Changing a Helical Minibinder Against a ParB N-Terminal Domain-Containing Protein

The target is a ParB N-terminal domain-containing protein from Pseudomonadota, possibly one domain of a longer chain.

Target sequence: MTKILTNYSILKLPVSQLRPSEKINVEAARMLAKTIAEKGKWIQPILVENRHRVIMDGHHRHFCATLLGLSFIPCVLLSYGDPNLDVTYWSDSAPVAVDQIIQAGLSGELMKLKTTRHRLQVPLPTCSVDLDDLR

Starting minibinder: MELEEFIKIILKAFGVKDVKDQENLYYYLRNYEDKFYKFLKENVKDEEKFEFLLALFDIVEYALQYLADQGQPVKSYEEFLEFVEKLFKEAQ

Modelled complex:
Amino acid sequence: MTKILTNYSILKLPVSQLRPSEKINVEAARMLAKTIAEKGKWIQPILVENRHRVIMDGHHRHFCATLLGLSFIPCVLLSYGDPNLDVTYWSDSAPVAVDQIIQAGLSGELMKLKTTRHRLQVPLPTCSVDLDDLR
Amino acid sequence: MELEEFIKIILKAFGVKDVKDQENLYYYLRNYEDKFYKFLKENVKDEEKFEFLLALFDIVEYALQYLADQGQPVKSYEEFLEFVEKLFKEAQ
């Protein structure tokens, strides 16, 4: 009998279909890309809103995929309203206006880095995908 | 920002002096993200440095999750510091 585990599936999605909602720090993304390349595996899927493919969490990893020349990223598709998904502002932990996130992704007018915090109340699913399988 | 300053900020933000639960180090650090954010916001006035330091924390969490998934969780506070230092130097 397994303990209560996430029921979330990991899907490989085209990098080009994913819409950032927040800015990233390019220098930090380069550091992360070197780490991912050294390990040769992608292990933390990013969280993506299921209707518009707006990135919830994993903006730096998304940029890393571009730096690494990857065509796909392991993702978990979620909907706002998922009872396991808690979304707050980093600054004051207040509930987030979801429309703000969606509009940032659709318009390309990105919010500041670390504006919103998307937290699953269950363990984040992991994977062990060779980078060659994401090219 | 220099690696030593970054490490000091992390140490102070965590308030961690004795990390013995190696299987849960990733989740332990994740539970302290709010304190780390608040500490940086209160002590780092340069917005670009603030954002950079927040982004570096993501790198640390990724690397720790990778090690845990390989069955090699970080076993101690000292190993955590060595790991963070290696990541920072590799990025130089």
């Amino acid at each position: 009998m397994t303990k209560i585990l996430t029921n979330y599936s990991i899907l490989k999605l085209p990098v080009s279909q994913l819409r950032p909602s927040e800015k990233i720090n390019v220098e930090a993304a380069r550091m992360l890309a070197k780490t991912i390349a050294e390990k040769g595996k992608w292990i933390q899927p990013i969280l993506v809103e299921n209707r518009h493919r707006v990135i919830m969490d994993g903006h730096h990893r998304h940029f890393c995929a571009t730096l690494l020349g990857l065509s796909f990223i392991p993702c978990v598709l979620l909907s706002y309203g998922d009872p396991n998904l808690d979304v707050t502002y980093w600054s004051d932990s207040a509930p987030v206006a979801v429309d703000q996130i969606i509009q940032a992704g659709l318009s390309g007018e990105l919010m500041k880095l670390k504006t919103t915090r998307h937290r699953l109340q269950v363990p984040l699913p992991t994977c062990s995908v060779d980078l060659d399988d994401l090219r | 920002m220099e690696l030593e300053e970054f490490i000091k900020i992390i140490l102070k933000a965590f308030g961690v002096k004795d990390v013995k639960d190696q299987e849960n180090l990733y989740y332990y650090l994740r539970n302290y993200e709010d304190k780390f954010y608040k500490f940086l916001k209160e002590n780092v006035k340069d917005e670009e440095k603030f954002e950079f330091l927040l982004a570096l924390f993501d790198i640390v969490e990724y690397a720790l999750q990778y090690l845990a998934d390989q069955g090699q969780p970080v076993k101690s506070y000292e190993e955590f510091l060595e790991f963070v230092e290696k990541l920072f130097k590799e990025a130089q």

The structures and binding effects described here are plausible, but all of them are computed predictions, not measurements.

The first variant changed asparagine 31 to glutamine, aspartate 34 to methionine, lysine 41 to methionine and glutamate 51 to methionine. It was less likely to bind than the incumbent, by the model, so the starting design stayed in place. Three of these residues are on helix 3 of the binder and residue 51 is on helix 4. In the incumbent, Asp34 formed a salt bridge with the target's Arg117 and Glu51 lay against its Leu113, while Asn31 made only slight contact with Arg119 and Lys41 had no lasting partner. The variant's placement was too uncertain to read new contacts. One likely cost is the lost negative charge opposite Arg117, though the four substitutions were not separated.

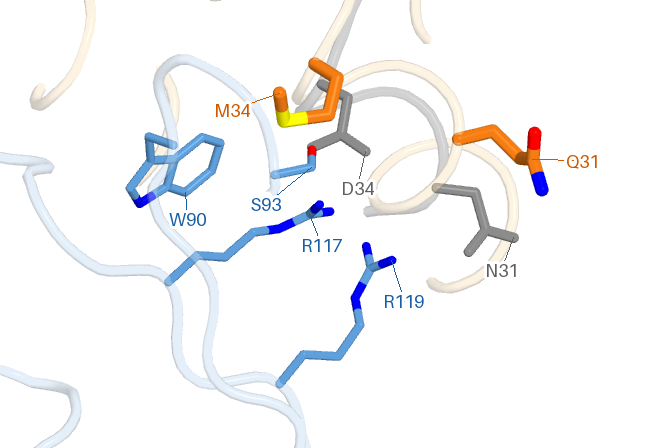
Asp34 to methionine and Asn31 to glutamine, with the old side chains in gray, the new ones in orange and the target's Trp90, Ser93, Arg117 and Arg119 in blue. Only one of the repeated predictions is pictured each time, with dashes for its possible hydrogen bonds; a bond that most other predictions lack is treated as absent in the text.

The second variant combined glutamate 33 to tyrosine, leucine 54 to proline, aspartate 58 to asparagine and leucine 87 to methionine. Its predicted affinity was much lower than the incumbent's, and it was set aside. Glu33, on helix 3, had rested on the target's Trp90. On helix 4, Leu54 had covered Leu113 and Lys114, and Asp58 had paired its charge with Lys114. Leu87, on helix 5, had touched Thr35. No dependable pose emerged for the variant, so the fate of each contact is unknown. Proline tends to disrupt helices, which may have contributed, but the contacts cannot assign the loss to one residue.

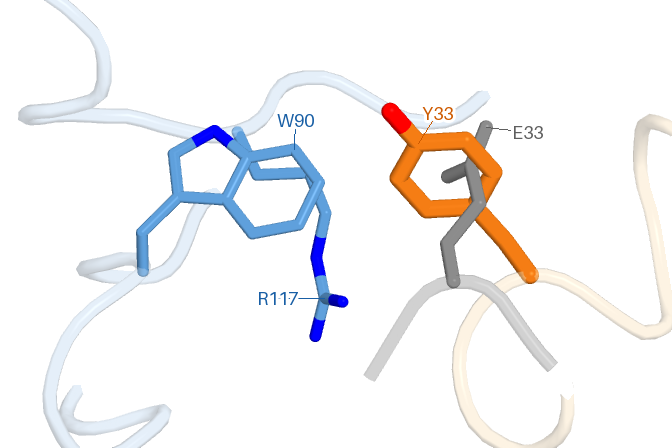
Glu33 to tyrosine, beside the target's Trp90 and Arg117.

Next came tyrosine 26 to phenylalanine, isoleucine 59 to valine and tyrosine 62 to alanine. This variant was computed to be favorable, with higher predicted affinity than the incumbent, and all three substitutions were carried forward. On helix 4, Val59 kept the target contacts of the isoleucine: Ala28, Met31 and Leu32. Ala62 kept only a light touch on Leu32, giving up Ile36, Ile43, Gln44, Arg61 and a side-chain hydrogen bond to the backbone of Lys41. Phe26, on helix 3, lost a slight contact with Gln44. Elsewhere, the binder's Glu33 gained a salt bridge with Lys114, Ala55 met Asn25 and Tyr66 reached Ile36. The new charge pair may have helped, but the losses at 62 leave the gain only partly explained.

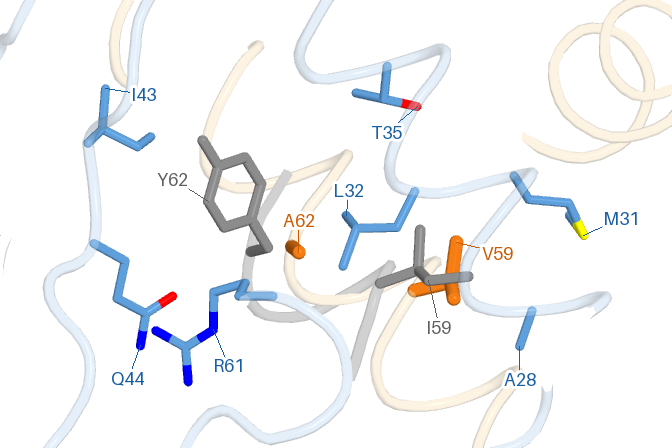
Tyr62 to alanine and Ile59 to valine, near the target's Ala28, Met31, Leu32, Thr35, Ile43, Gln44 and Arg61.

Against this new incumbent, the following variant changed tyrosine 37 to valine, glutamate 51 to methionine, valine 59 to glutamate and tyrosine 66 to glutamate. It was computed to be strongly unfavorable, and the incumbent stood. Tyr37, on helix 3, had covered the target's Trp90 and Ser91. The other three are on helix 4: Glu51 lightly touched Lys112 and Leu113, Val59 met Ala28, Met31 and Leu32, and Tyr66 lay against Ile36, Lys39, Lys41 and Ile43 while its side chain hydrogen-bonded to the backbone of Lys41. The model could not place this variant reliably. Putting a charged glutamate at 59, among nonpolar target residues, was probably unhelpful, though its share of the loss is unknown.

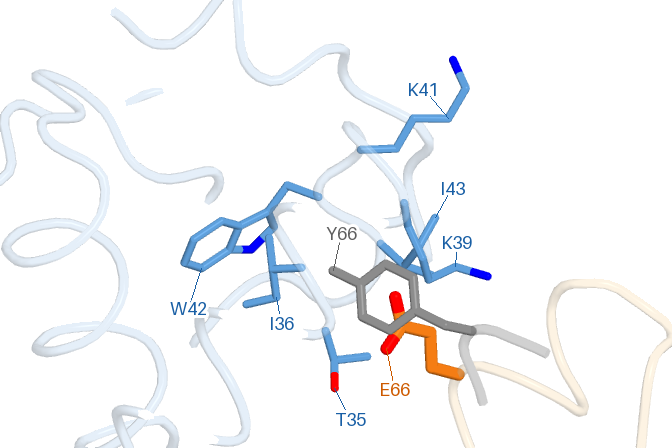
Tyr66 to glutamate, near the target's Thr35, Ile36, Lys39, Lys41, Trp42 and Ile43.

Another variant carried arginine 30 to tyrosine, lysine 41 to tyrosine, aspartate 69 to glycine and glutamate 90 to glycine. Predicted affinity decreased sharply, and none of the four was kept. Arg30 had no lasting target contact, and Lys41 only grazed Ser91; both are on helix 3. Asp69, on helix 4, had rested against Ile43. Glu90, on helix 5, made a hydrogen bond from its backbone to the target's Lys34 but sat near the like charge of Glu38. With no trustworthy pose, the new contacts are unknown. Glycine makes helices more flexible, and two glycines may have loosened the binder.

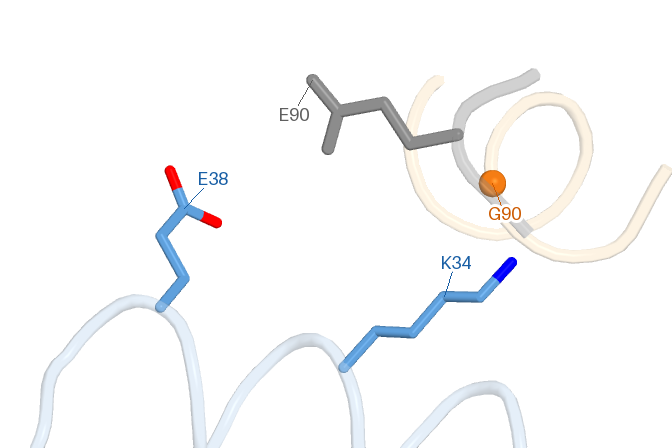
Glu90 to glycine, beside the target's Lys34 and Glu38.

Then isoleucine 10 was changed to glutamine, tyrosine 27 to phenylalanine, arginine 30 to glutamine and aspartate 69 to glutamate. The variant was more likely to bind than the incumbent, by the model, and replaced it. Residue 10, on helix 1, touched nothing on the target before or after. On helix 3, Phe27 newly covered the target's Gln121, Val122 and Pro123, while Gln30 settled on Arg119 and its side chain hydrogen-bonded to the backbone of Leu120. Glu69 kept Ile43 and added a salt bridge with Lys41. Nearby, Phe26 gained Leu120 and Pro123, and Glu23 gained Pro123. There were losses too: Val59 left Ala28, Gln70 lost a hydrogen bond to Lys39, and Glu90 lost its backbone bond to Lys34. Removing arginine's positive charge near Arg119 may have eased the approach of helix 3, but the substitutions were made together.

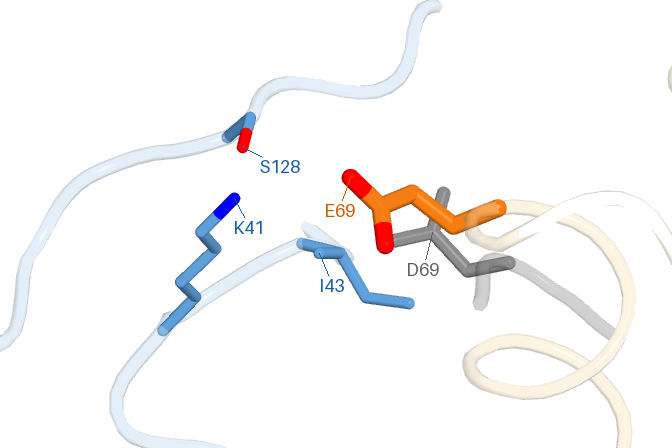
Asp69 to glutamate, near the target's Lys41, Ile43 and Ser128.

The next variant brought phenylalanine 26 to glutamine, glutamate 33 to isoleucine, phenylalanine 52 to tyrosine and tyrosine 66 to aspartate. Its predicted affinity was far lower, so the incumbent remained. Phe26 had covered the target's Leu120, Val122, Pro123 and Leu124; Gln26 instead hydrogen-bonded to the backbone of Leu124. Ile33 stayed on Trp90 but lost the salt bridge with Lys114. Tyr52, on helix 4, kept Asn25, Glu27 and Ala28. Asp66 held only Lys39, where Tyr66 had also met Thr35, Ile36, Lys41 and Ile43 and bonded to the backbone of Lys41. Phe27 lost all three of its partners, while the backbone of Gln30 gained a hydrogen bond to Arg117. A small, charged aspartate is probably a poor cover for the nonpolar isoleucines near 66.

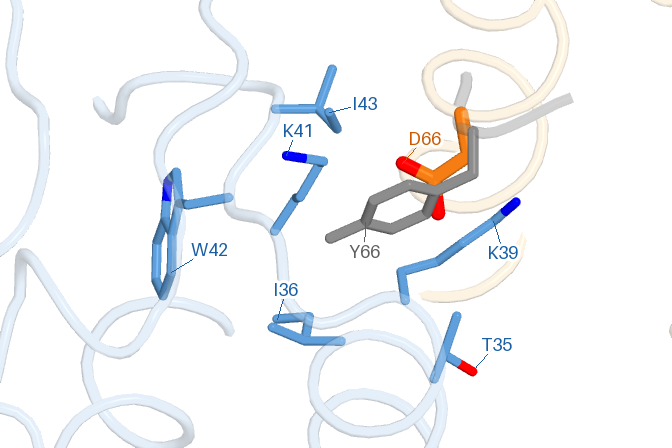
Tyr66 to aspartate, near the target's Thr35, Ile36, Lys39, Lys41, Trp42 and Ile43.

Three helix 4 substitutions followed: phenylalanine 52 to leucine, aspartate 58 to serine and glutamine 70 to glutamate. The model computed a large drop in affinity, and the incumbent was retained. Leu52 kept the target's Asn25 but lost Glu27 and Ala28. Ser58 made only light contacts with Leu32, His60 and Lys114, where Asp58 had hydrogen-bonded to His60 and formed a salt bridge with Lys114. Glu70, by contrast, gained a salt bridge with Lys39. Away from these sites, Asp34 left Trp90, Ala55 left His60 and Glu69 lost its charge pair with Lys41. Serine has no charge to offer Lys114, which may explain part of the drop.

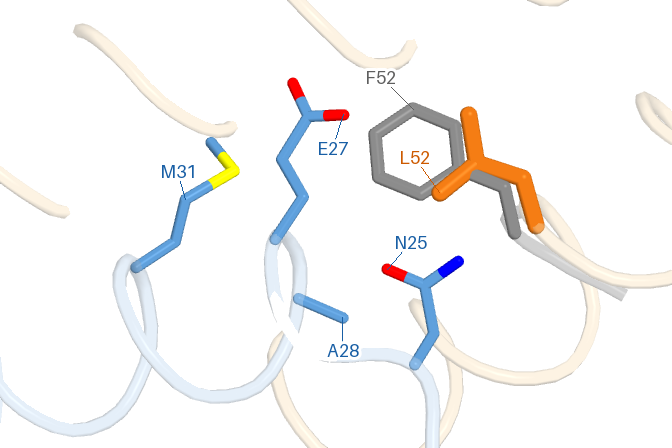
Phe52 to leucine, near the target's Asn25, Glu27, Ala28 and Met31.

A further variant joined phenylalanine 26 to tyrosine, glutamine 30 to methionine, leucine 54 to asparagine and tyrosine 66 to tryptophan. It was computed to be unfavorable against the incumbent, which was kept. Tyr26 hydrogen-bonded to the backbone of the target's Leu120 and held Leu120, Pro123 and Leu124, but lost Val122. Met30 stayed on Arg119 without the former bond to the backbone of Leu120. Asn54 still met Lys114. Trp66 retained only Lys39. Asp34 no longer lay against Trp90 or Arg117, and Glu69 exchanged its salt bridge with Lys41 for a hydrogen bond to Ser128. Tryptophan is aromatic but larger than tyrosine, so its size may have been a poor match at 66.

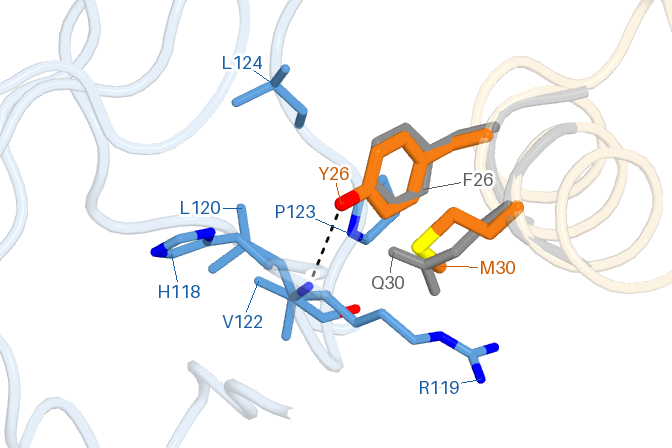
Phe26 to tyrosine and Gln30 to methionine, near the target's His118, Arg119, Leu120, Val122, Pro123 and Leu124.

Phenylalanine 26 to tyrosine returned in the next variant, now with aspartate 34 to asparagine and glutamate 69 to phenylalanine. Predicted affinity was again much lower than the incumbent's, and no substitution was carried forward. Tyr26 held the target's Pro123 and Leu124 but not Leu120 or Val122. Asn34 barely met Trp90 and Arg117, and the salt bridges of Asp34 with Arg117 and Arg119 were gone. Phe69 lay on Ile43 and Ser128 but gave up the charge pair with Lys41. New contacts with Arg117, a backbone hydrogen bond from Gln30 and a salt bridge from Glu33, did not make up for this. Losing two negative charges opposite positive target residues is a likely contributor.

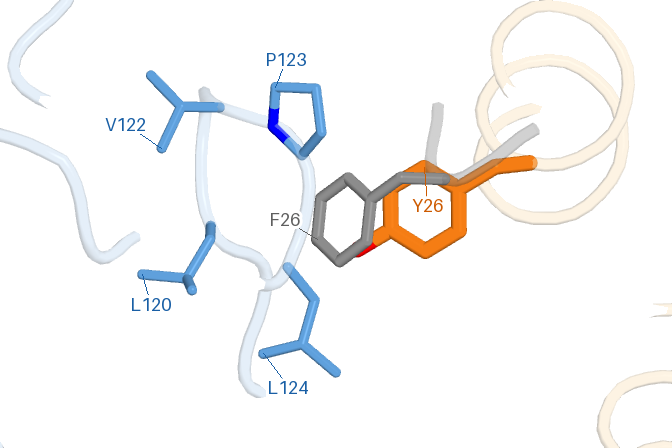
Phe26 to tyrosine, near the target's Leu120, Val122, Pro123 and Leu124.

On helix 4, glutamate 51 was then changed to lysine, phenylalanine 52 to histidine and leucine 56 to glycine. The variant was far less likely to bind, by the model, and the incumbent held. Lys51 met the target's Leu113 and Lys114 and hydrogen-bonded to the backbone of Lys114. His52 made hydrogen bonds to Asn25 and touched Leu113, but lost Glu27 and Ala28. Gly56 kept a faint contact with Ala28 and lost Met31. On helix 3, Phe26 lost Leu120, Asp34 lost Trp90, and Glu33 swapped its salt bridge from Lys114 to Arg117; Gln30 gained a hydrogen bond to Arg119, and Tyr37 one to the backbone of Trp90. A positive lysine close to Lys112 and Lys114 may have been costly.

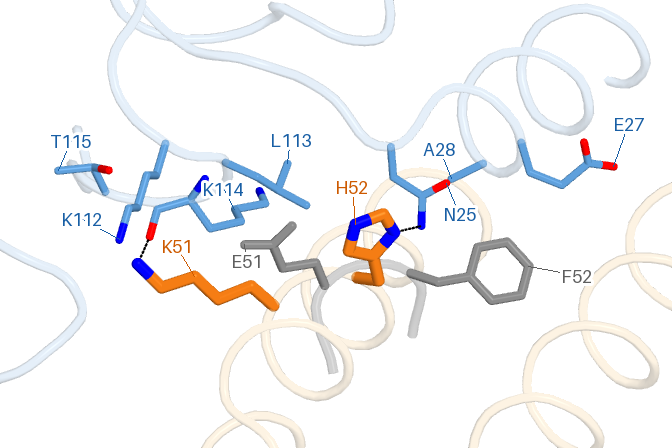
Phe52 to histidine and Glu51 to lysine, near the target's Asn25, Glu27, Ala28, Lys112, Leu113, Lys114 and Thr115.

Phenylalanine 52 to histidine appeared again, this time with aspartate 34 to glutamate, glutamate 51 to aspartate and glutamine 70 to glutamate. This variant had higher predicted affinity than the incumbent and took its place. Glu34 kept the target's Trp90 and the salt bridges with Arg117 and Arg119. Asp51 kept Leu113 and added a salt bridge with Lys112, while Glu47 lost its own with that lysine. His52 held Asn25 and Glu27 but not Ala28. Glu70 formed a salt bridge with Lys39. The added negative charge near the target's lysines probably helped, although the effect of histidine cannot be separated.

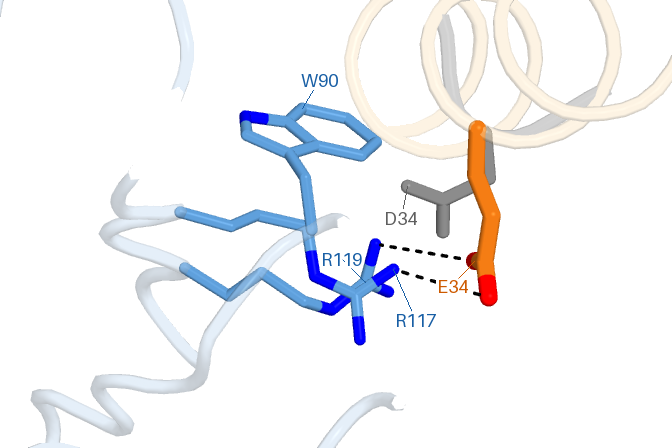
Asp34 to glutamate, near the target's Trp90, Arg117 and Arg119.

From that incumbent, glutamine 30 was changed to serine, histidine 52 back to phenylalanine, glutamate 69 to aspartate and leucine 87 to isoleucine. Predicted affinity decreased, and the incumbent was kept. Ser30 hydrogen-bonded to the target's Arg117 but lost Arg119 and the backbone of Leu120. Phe52 regained Ala28, and Asp69 kept its salt bridge with Lys41 and touched Ile43. Ile87 only grazed Met31, which Leu87 had covered. Glu47 regained Lys112, and Leu56 traded Ala28 for Met31, but Asn31 and Glu34 both lost their links to Arg119. Serine is shorter than glutamine, which may be why the contacts at 30 shifted.

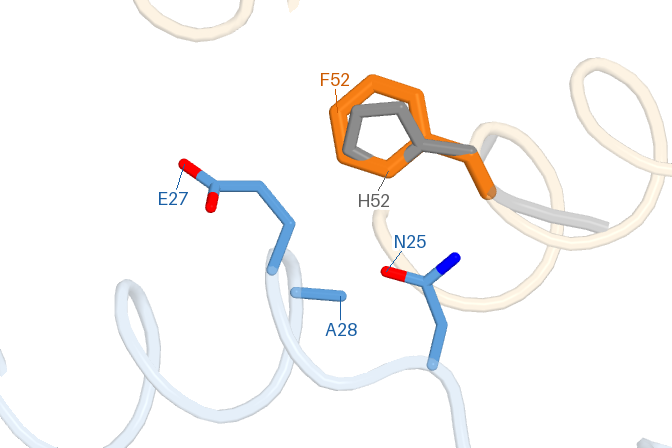
His52 to phenylalanine, near the target's Asn25, Glu27 and Ala28.

Four helix 3 substitutions came next: phenylalanine 27 to glycine, glutamine 30 to asparagine, glutamate 33 to serine and lysine 41 to arginine. The combination was computed to be strongly unfavorable and was not adopted. In the incumbent, Phe27 covered the target's Gln121, Val122 and Pro123; Gln30 lay on Arg119 and bonded to the backbone of Leu120; Glu33 met Trp90 and paired with Lys114; and Lys41 hydrogen-bonded to the backbone of Ser91. The variant's own pose was too doubtful to interpret. Glycine has no side chain with which to cover Val122 and Pro123, a probable part of the loss.

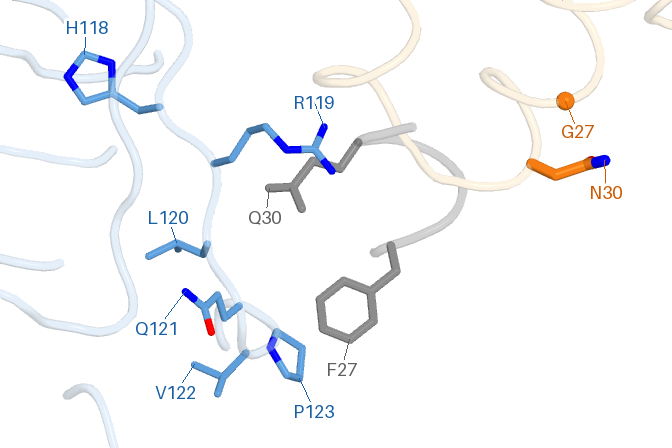
Gln30 to asparagine and Phe27 to glycine, with the variant laid onto the earlier design's pose, near the target's His118, Arg119, Leu120, Gln121, Val122 and Pro123.

Another variant took glutamate 2 to threonine, histidine 52 to leucine and tyrosine 66 to alanine. It had much lower predicted affinity, leaving the incumbent unchanged. Residue 2, in a loop, met nothing on the target either way, and Leu52 kept histidine's contacts with Asn25 and Glu27. Ala66 kept only Lys39, losing Thr35, Ile36, Lys41, Ile43 and the hydrogen bond to the backbone of Lys41. Ala55 also left Asn25, Glu69 lost Lys41, and Phe83 replaced Leu87 on Met31, while Glu47 regained Lys112. Alanine is probably too small to do the work of tyrosine at 66.

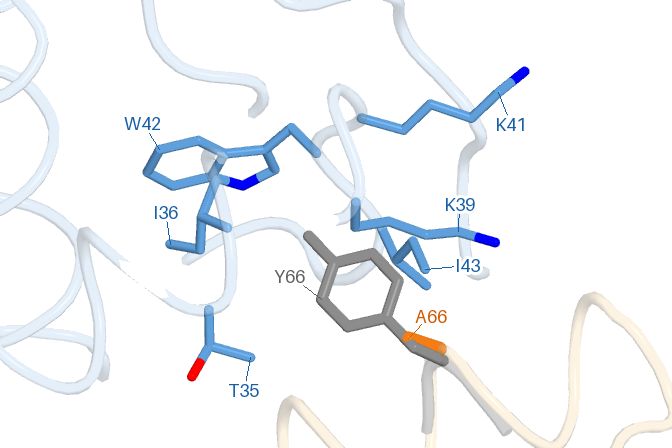
Tyr66 to alanine, near the target's Thr35, Ile36, Lys39, Lys41, Trp42 and Ile43.

One more variant changed phenylalanine 27 to tyrosine, tyrosine 37 to glutamate and leucine 87 to tyrosine. By the model it was far less likely to bind, and the incumbent was not replaced. Tyr27 only brushed the target's Gln121 and Pro123 and lost Val122. Glu37 stayed on Trp90 and gained a salt bridge with Arg117, but left Ser91. Tyr87 moved from Met31 to a faint contact with Asn25. Asn31 lost Arg119, Glu33 lost Lys114 and Glu34 lost Arg117, outweighing new contacts from Phe26 to Val122, Leu54 to Trp90 and Val59 to Ala28. The polar hydroxyl on Tyr27 may suit this partly nonpolar patch less well than phenylalanine.

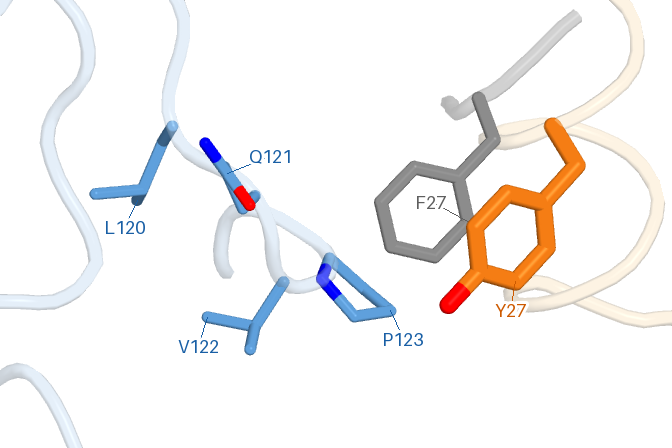
Phe27 to tyrosine, near the target's Leu120, Gln121, Val122 and Pro123.

The best design overall was therefore the variant that introduced Glu34, Asp51, His52 and Glu70, on top of the substitutions carried forward before it. Its predicted affinity was far higher than that of the starting design.

Final minibinder: MELEEFIKIQLKAFGVKDVKDQENLFFYLQNYEEKFYKFLKENVKDEEKFDHLLALFDVVEAALQYLAEEGQPVKSYEEFLEFVEKLFKEAQ

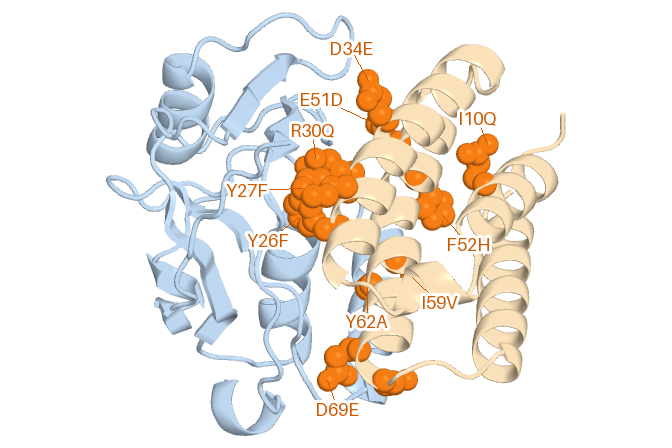
The whole final complex, with the target in pale blue, the binder in pale orange and the side chains that differ from the start as orange spheres.

For this target, the predictions favor a binder whose helix 3 sets phenylalanines at 26 and 27 against the target's residues 120 to 124, with glutamine at 30 reaching Arg119 and the backbone of Leu120. They also favor acids at 33 and 34, facing Lys114, Arg117 and Arg119, and tyrosine at 37 over Trp90 and Ser91. On helix 4, they favor acids at 51, 58, 69 and 70 to meet the target's lysines, and a modest nonpolar residue at 59. Tyrosine at 66 has the most consistent support: glutamate, aspartate, tryptophan and alanine there all came in variants that lost predicted affinity. Leucine at 87 was likewise never bettered. Position 52 remains open, since histidine appeared in both a losing and a winning variant. The predictions advise against lysine at 51, charge at 59, and glycine or proline within the helices. Because every variant combined several substitutions, these are preferences to test one at a time, not settled rules.